# An antibody Fv against a DUF982 protein, variant by variant

An arginine projects from a helix at the heart of this site, where both variable domains of the antibody meet it. The target is a DUF982 domain-containing protein from Hyphomicrobiales. All structures and binding effects here are computed, not measured, and may be mistaken.

Target: MTGSSRFEKPVVVQVSRHSSERVVFDVNDASNILLRHLHRQTAKRKAAMDACLQVLRGEAHPPVARRAFVAAALEAKILRSD

Starting Fv: VH: QVQLQESGPGLVKPSETLSLTCTVSGFSDDLVNRHWVRQAPGKGLEWLGVIFGGGETIYNTPFTSRLTISVDTSKNQFSLKLSSVTAADTAVYYCAREDWDPLLHWGQGTLVTVSS VL: EIVLTQSPDFQSVTPKEKVTITCRASQSVGRLLHWYQQKPDQSPKLLIKHASQSVSGIPSRFSGSGSGTDFTLTINSLEAEDAATYYCQQSSVLLWTFGQGTKLEIK

In silico complex, binder last:
């Protein structure tokens, strides 16, 4: 259910200097970035992955995953706008 | 100069497990995403799944119960196991590596035939 | 699942012509759409990444355009060696998909 996983405000990231900015609208977009482009197993990455999974299971609300994703993106130096 | 080469049995009996290895040479980077793609004779490309640099796996929906992708970084290898095969699994199997999303490095492909 | 529909399925073309191949996605993929060339009995080869970005070693006659749901691969002056099957592929979601392919043959 894309509506139940949607962020109130999108997050903008750029995964490399060689790619376009990406707009992250929901938990699925965030999971895609985390899995595909954040490879270092840091505590913030793990927390973001766990939060995204909790939202997908209906155990948490999207703002929880959004905050955790922003923290992971900032640590990875890919955050452009939150 | 990354090169990928698939290896494994070219003939597999129905109901058995198809097992392939992709050997990577010329470059070793544990933080890349590694994919398997197949192509049945005369057909288009079918994405099977990925093992991400972080270690997580995602498999295409038809294969979630039968497919295992794994990596052995000490040997610069990653593997495919597909259980309970049928004639429908006859295909050329490719290993591939991402370059910031798209698949830049492909193996040569290996034909696996499932026949009794 | 995001379905990619290519058009045409097949095209017979004359050398030096401009050729266009289209790919339509069933939902927006942003610019996360890539093009591959596959010659008979060969592995796919990446031609264009991220809708329109060039790839090292690919002739400049290949270009890509589009975003969202509608994408085009263009071969500006077709050469005989371009006879191949062309595939689009999206990486917008975790479950990747390819288009069904477009086969180009030389007249």
């Amino acid at each position: 259910m894309t509506g139940s996983s949607r962020f109130e405000k999108p997050v903008v990231v750029q995964v490399s200097r060689h790619s376009s900015e990406r707009v992250v609208f929901d938990v699925n977009d965030a999971s895609n970035i985390l899995l595909r482009h954040l490879h270092r197993q840091t505590a913030k990455r793990k927390a973001a992955m766990d939060a995204c999974l909790q939202v997908l299971r209906g155990e948490a609300h999207p703002p929880v995953a959004r905050r955790a994703f922003v923290a992971a993106a900032l640590e990875a130096k890919i955050l452009r706008s939150d | 100069q990354v090169q990928l080469q698939e290896s494994g049995p070219g003939l597999v009996k129905p109901s058995e497990t198809l097992s392939l290895t992709c050997t990577v040479s010329g470059f070793s980077d544990d933080l890349v995403n590694r994919h398997w793609v197949r192509q049945a004779p005369g057909k288009g490309l079918e994405w099977l799944g990925v093992i991400f640099g972080g270690g997580e796996t995602i498999y295409n929906t038809p294969f979630t119960s039968r497919l295992t992708i794994s990596v052995d970084t000490s040997k610069n290898q990653f593997s495919l196991k597909l259980s309970s095969v049928t004639a429908a699994d006859t295909a050329v199997y490719y290993c591939a590596r991402e370059d910031w999303d798209p698949l830049l490095h492909w193996g040569q492909g290996t034909l696996v035939t499932v026949s009794s | 699942e995001i379905v990619l529909t290519q058009s045409p399925d097949f095209q017979s073309v004359t050398p030096k012509e401009k050729v266009t191949i289209t790919c339509r996605a069933s939902q927006s993929v942003g610019r996360l759409l890539h093009w591959y060339q596959q010659k008979p009995d060969q592995s796919p080869k990446l031609l264009i990444k991220h809708a329109s970005q060039s790839v090292s070693g690919i002739p400049s006659r290949f270009s890509g355009s589009g975003s969202g749901t509608d994408f085009t691969l263009t071969i500006n002056s077709l050469e005989a060696e371009d006879a191949a099957t062309y595939y689009c592929q999206q990486s917008s979601v975790l479950l990747w998909t390819f288009g069904q392919g477009t086969k180009l043959e030389i007249k």

Numbering is sequential along each chain, with no antibody scheme. Binder residues are marked VH or VL, and unmarked residues are the target's.

That arginine is Arg36. At the start it forms a salt bridge with VH Glu98, while VH Phe52 and VL Trp96 lie against it. Asn32, Leu35 and His37 share its helix, and His39 and Gln41 follow in a loop. Val15, Ser16, Arg22 and Arg45 complete the site.

## 1. VH Asn33 to Ser and VH Glu98 to Gln

VH Asn33, in CDR-H1, hydrogen-bonds to His39 and the backbone of Arg36, and VH Glu98, in CDR-H3, pairs with that arginine's charge. With Ser and Gln in their places, the variant ranks far worse than the start. No reliable pose emerges, and either the shorter side chain or the lost charge could be responsible.

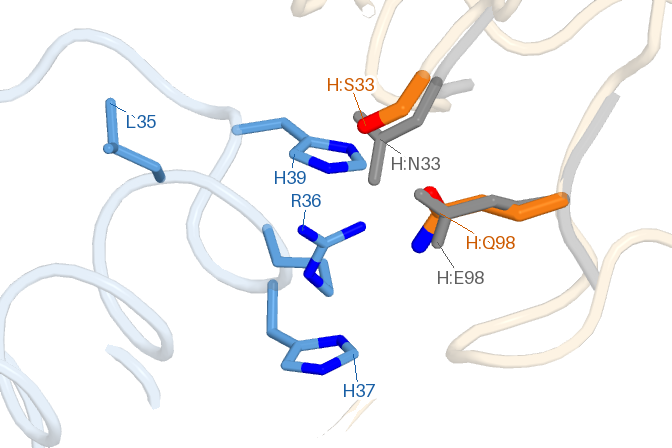
VH Asn33 to Ser and VH Glu98 to Gln, laid onto the earlier pose, with old side chains gray, new ones orange, and target Leu35, Arg36, His37 and His39 blue. Throughout, dashed lines are the polar contacts of just the one model drawn; some don't hold up in repeat predictions, and the text doesn't count them.

## 2. VH Asn33 to Ser

Here only the asparagine linking Arg36 and His39 changes. This too ranks far worse, with no dependable pose, so the serine alone is enough to do the damage. It is probably too short to span both partners as the amide does.

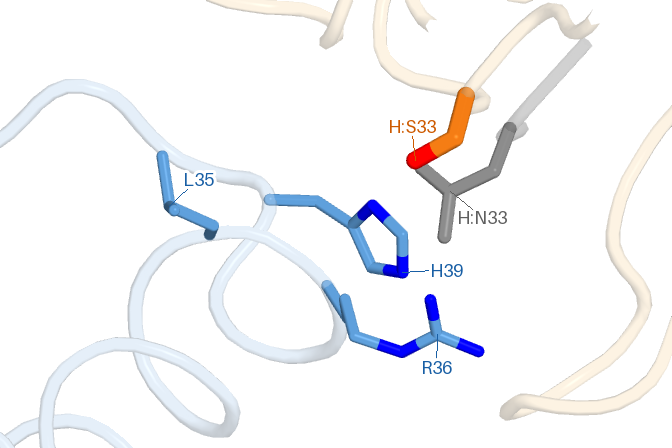
VH Asn33 to Ser, near Leu35, Arg36 and His39.

## 3. VH Leu31 to Asp and VH Pro102 to Ala

VH Leu31, in CDR-H1, rests on His39 and hydrogen-bonds to it through the backbone, while VH Pro102, in CDR-H3, has no lasting target contact. The variant ranks better and becomes the incumbent, carrying both substitutions forward. VH Asp31 also packs and hydrogen-bonds with His39, and VH Ala102 stays clear of the target. A carboxylate may suit the histidine better, or removing proline may relax the loop, but the effects are not separated.

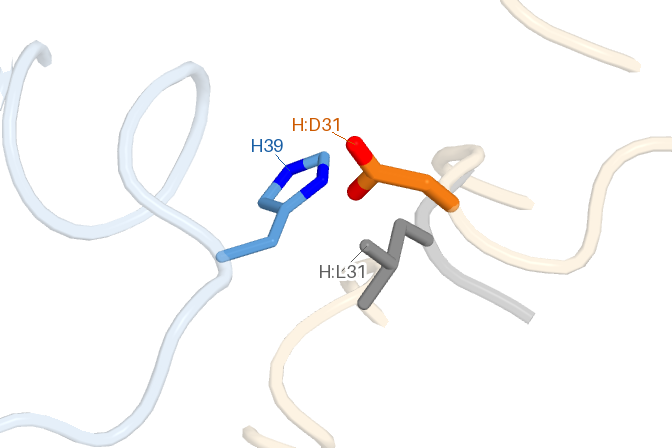
VH Leu31 to Asp, beside His39.

## 4. VL Leu32 to Tyr and VL Leu94 to Gln

VL Leu32, in CDR-L1, leans on Arg22, and VL Leu94, in CDR-L3, covers Asn32 and Leu35. By the model, the variant is far less likely to bind. The tyrosine still meets Arg22, but the glutamine only grazes Ser31, Asn32 and Leu35. Hydrogen bonds from VL Ser92 to Asn32 and VH Asp101 to His37 disappear, though that aspartate gains a salt bridge with Arg36. Poorer nonpolar packing on the helix is a plausible cause, without clearing the tyrosine.

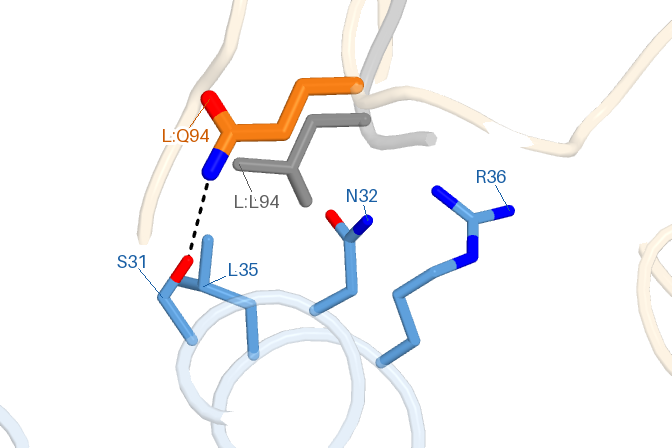
VL Leu94 to Gln, with Ser31, Asn32, Leu35 and Arg36.

## 5. VH Gly53 to Trp

VH Gly53, in CDR-H2, just brushes His39. Tryptophan there ranks far worse and yields no trustworthy pose. There is probably no room for an indole so near the target's loop, or CDR-H2 may need glycine's backbone freedom.

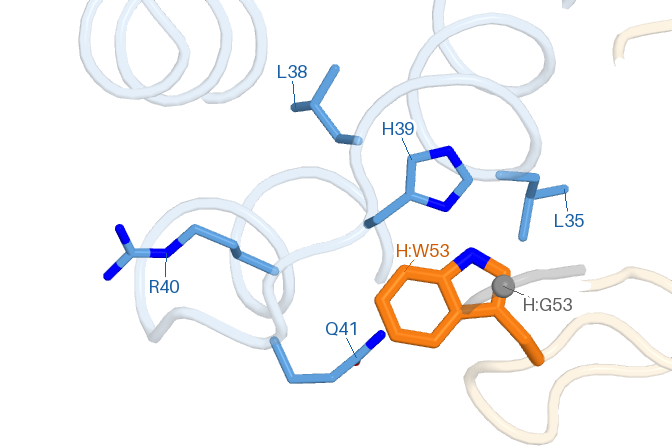
VH Gly53 to Trp, with Leu35, Leu38, His39, Arg40 and Gln41.

## 6. VL Ser92 to Glu and VL Leu94 to Tyr

Both positions are in CDR-L3, where the VL Ser92 backbone hydrogen-bonds to Asn32 and VL Leu94 sits on Asn32 and Leu35. The pair ranks worse than the incumbent. The pose shifts, bringing the glutamate's backbone and the tyrosine to Arg36. VH picks up contacts with His18 and Ser19, and VH Phe52 trades Leu35 for His39, but the hydrogen bonds from VH Asp31 to His39 and VH Gly54 to Gln41 are lost. The new contacts apparently fail to repay the old ones.

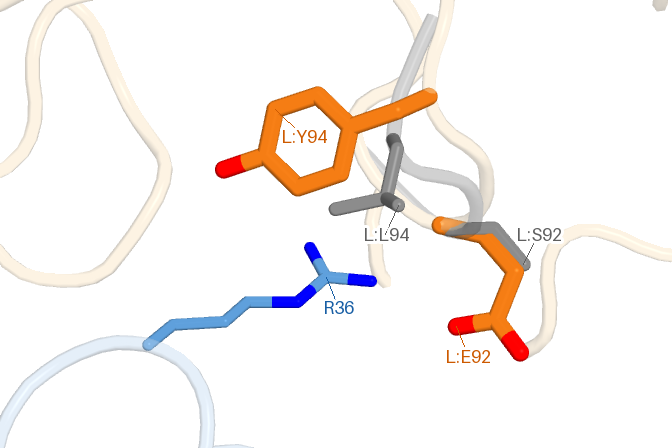
VL Ser92 to Glu and VL Leu94 to Tyr near Arg36, with the old binder laid onto the new pose.

## 7. VH Asp101 to Gly and VL Leu94 to Asp

VH Asp101, in CDR-H3, forms a salt bridge with Arg22 and a hydrogen bond with His37, while VL Leu94 lies against the helix. Replacing both makes binding far less likely, by the model, and leaves the pose uncertain. One substitution removes a paired charge and the other sets a charge beside nonpolar Leu35, so either could be costly.

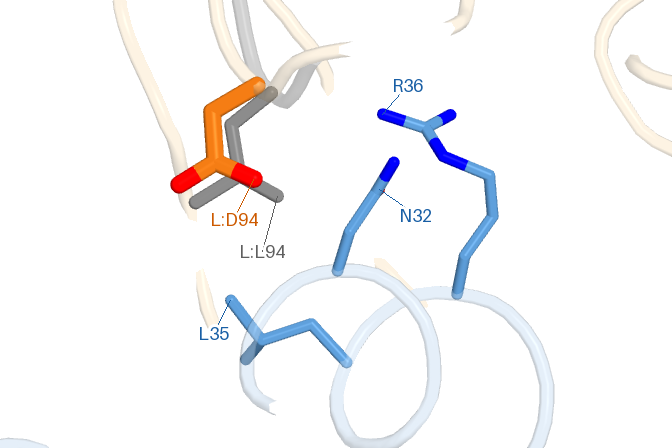
VL Leu94 to Asp, laid onto the earlier pose, with Asn32, Leu35 and Arg36.

## 8. VH Asp101 to Gln and VL Leu94 to Tyr

The partner of Arg22 and His37 now becomes a neutral amide, and the leucine on Asn32 and Leu35 becomes aromatic. The result ranks far worse, without a convincing pose. Glutamine can hydrogen-bond but cannot form a salt bridge, which may matter, although the bulkier tyrosine is also suspect.

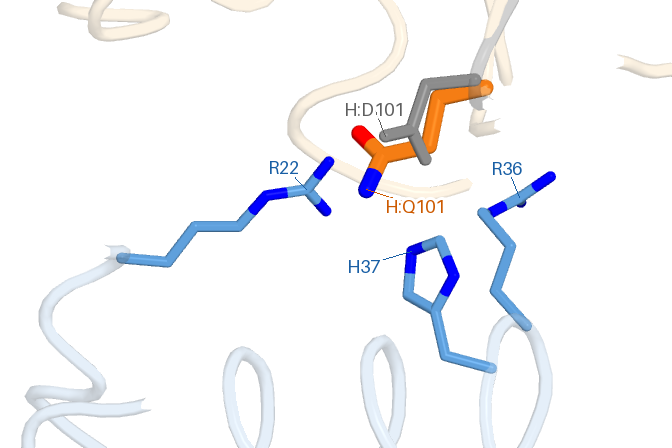
VH Asp101 to Gln, laid onto the earlier pose, with Arg22, Arg36 and His37.

## 9. VH Trp100 to Phe and VL Val93 to Leu

VH Trp100, in CDR-H3, lies over Val15 and Ser16, and VL Val93, in CDR-L3, skims Asn32 and Arg36. The model finds this variant more likely to bind, and both substitutions enter the incumbent. Each new side chain keeps its predecessor's contacts, while VH Asp101 gains a salt bridge with Arg36. A smaller ring may let CDR-H3 settle differently, but neither substitution is tested alone.

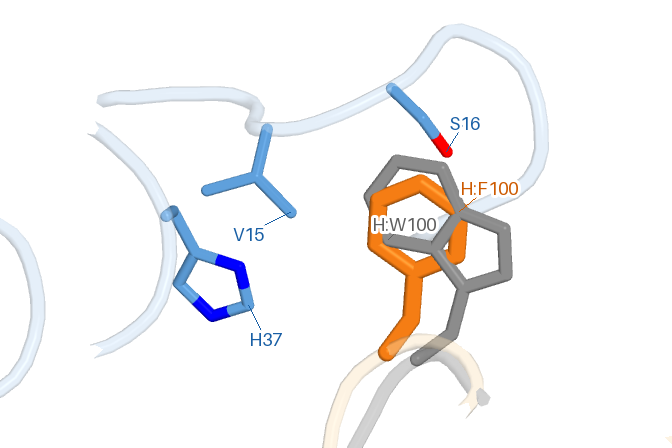
VH Trp100 to Phe, with Val15, Ser16 and His37.

## 10. VH Asp101 to Leu and VL Leu94 to Tyr

VH Asp101 now engages Arg22, Arg36 and His37, and VL Leu94 still covers Asn32 and Leu35. This combination ranks far worse and cannot be placed with confidence. Leucine roughly matches aspartate in shape but offers those polar partners neither charge nor hydrogen bonds. That is a likely cost, again entangled with the tyrosine.

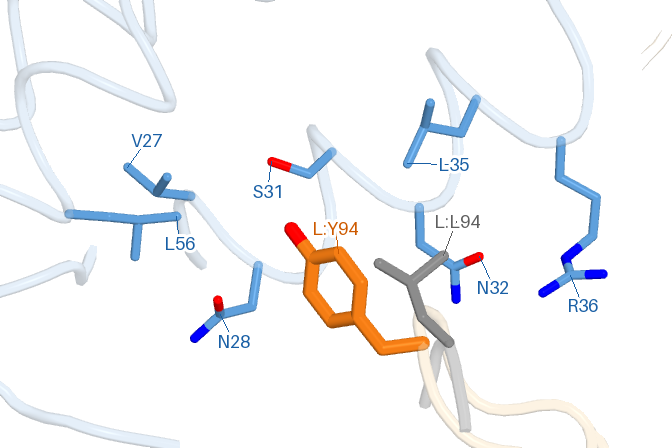
VL Leu94 to Tyr, laid onto the earlier pose, among target residues including Ser31, Asn32, Leu35 and Arg36.

## 11. VH Gly53 to Arg and VL Leu93 to Asn

Both old residues make only glancing contact, VH Gly53 with His39 and VL Leu93 with Asn32 and Arg36. The variant ranks far worse. The new arginine lies against His39, while VH Asp31 loses its hold on that histidine and VH Asn33 loses its bond to the Arg36 backbone. VL Asn93 merely skims Asn28 and Asn32. Together with variant 5, this suggests that bulk at VH position 53 crowds CDR-H1 off the target.

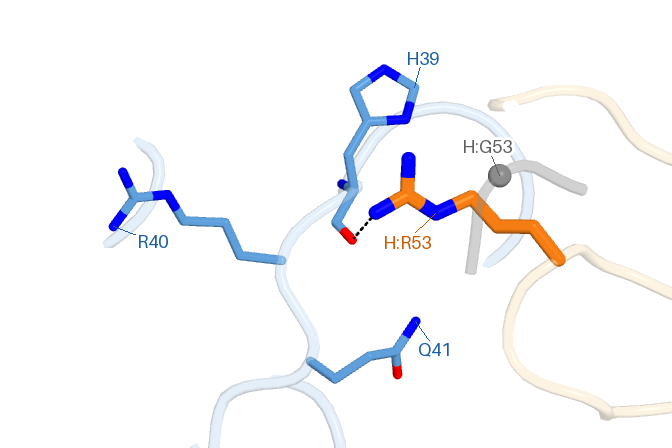
VH Gly53 to Arg, with His39, Arg40 and Gln41.

## 12. VH Glu56 to Phe and VH Phe100 to Trp

In the incumbent, VH Glu56 of CDR-H2 touches Leu35, hydrogen-bonds to Gln41 and pairs with Arg45, while VH Phe100 rests on Val15 and Ser16. Binding becomes far less likely, by the model. VH Phe56 reaches Leu35 and Leu53 but gives up the polar contacts, and VH Trp100 meets Val15 and His37. CDR-H1 also loses its hydrogen bonds to His39 and Arg36. Since earlier incumbents accommodate the tryptophan, the lost glutamate is the likelier cause.

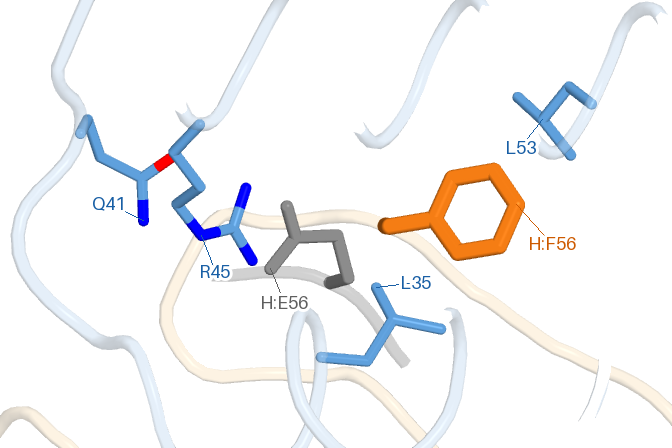
VH Glu56 to Phe, with Leu35, Gln41, Arg45 and Leu53.

## 13. VH Gly53 to Leu and VH Asp101 to Ile

Branched hydrocarbons replace the glycine beside His39 and the aspartate that serves Arg22, Arg36 and His37. The variant ranks far worse, and no credible pose is found. Crowding in CDR-H2 and lost charge in CDR-H3 would each fit the earlier results.

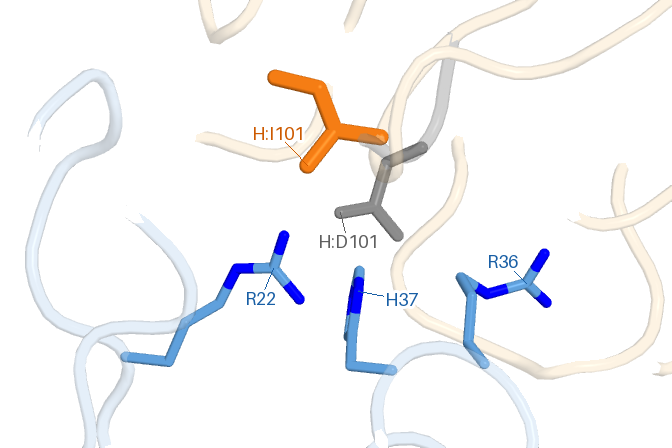
VH Asp101 to Ile, laid onto the earlier pose, with Arg22, Arg36 and His37.

## 14. VL Leu93 to Thr

VL Leu93 makes only light contact with Asn32 and Arg36. With threonine the ranking is essentially unchanged, and the incumbent keeps leucine. Threonine touches the same residues just as lightly, suggesting that this side chain contributes little.

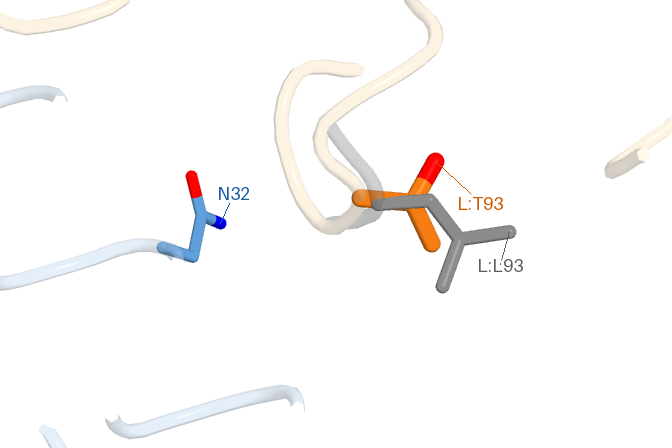
VL Leu93 to Thr, beside Asn32.

## 15. VL Trp96 to Asp

VL Trp96, in CDR-L3, lies against Arg36. Aspartate ranks better and is kept. It forms a salt bridge with Arg36, which also gains a hydrogen bond to the VL Leu93 backbone. VH Asp101 gives up its bridge to that arginine, and VH Glu98 loses packing there but retains its own bridge. Arg36 seems better served here by a countercharge than by an aromatic face.

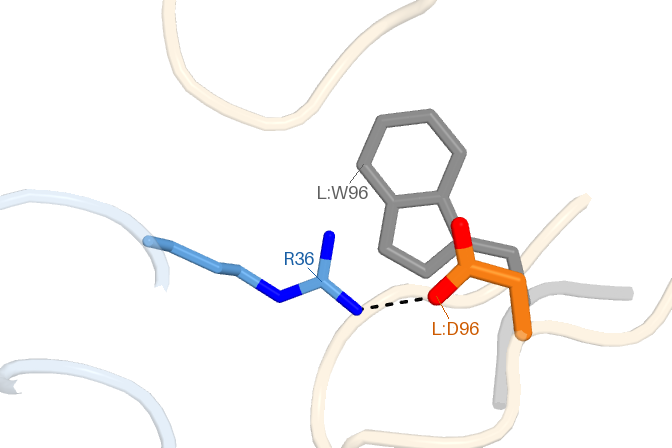
VL Trp96 to Asp, beside Arg36.

## The best design and what the target wants

Variant 15 is the best overall, ranking far better than the start with a confidently predicted interface. It carries VH Leu31 to Asp, VH Trp100 to Phe, VH Pro102 to Ala, VL Val93 to Leu and VL Trp96 to Asp.

Final Fv: VH: QVQLQESGPGLVKPSETLSLTCTVSGFSDDDVNRHWVRQAPGKGLEWLGVIFGGGETIYNTPFTSRLTISVDTSKNQFSLKLSSVTAADTAVYYCAREDFDALLHWGQGTLVTVSS VL: EIVLTQSPDFQSVTPKEKVTITCRASQSVGRLLHWYQQKPDQSPKLLIKHASQSVSGIPSRFSGSGSGTDFTLTINSLEAEDAATYYCQQSSLLLDTFGQGTKLEIK

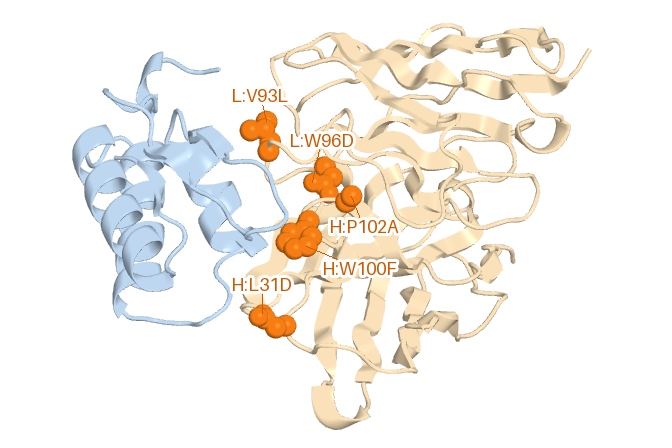
The final complex, with the target pale blue, the binder pale orange, and side chains that differ from the start as orange spheres.

The predictions favor carboxylates facing the target's arginines: VH Glu98 and VL Asp96 at Arg36, VH Asp101 at Arg22, and VH Glu56 at Arg45. Of these, only VL Asp96 is supported by an isolated substitution. Around His39 they favor the amide of VH Asn33 and a glycine at VH position 53, with VH Asp31 alongside and the VH Gly54 backbone holding Gln41.

Nonpolar packing completes the favored interface, with VH Phe52 and VL Leu94 on the helix at Leu35, and VH Phe100 at Ser16. VL positions 91 to 93 hydrogen-bond to Asn32 or Arg36 through their backbone, and the last accepts leucine or threonine. The predictions argue against shortening VH Asn33 or adding bulk at VH Gly53. On the evidence of paired substitutions, they also disfavor neutralizing the acids that face the arginines, or making VL Leu94 polar, charged or aromatic.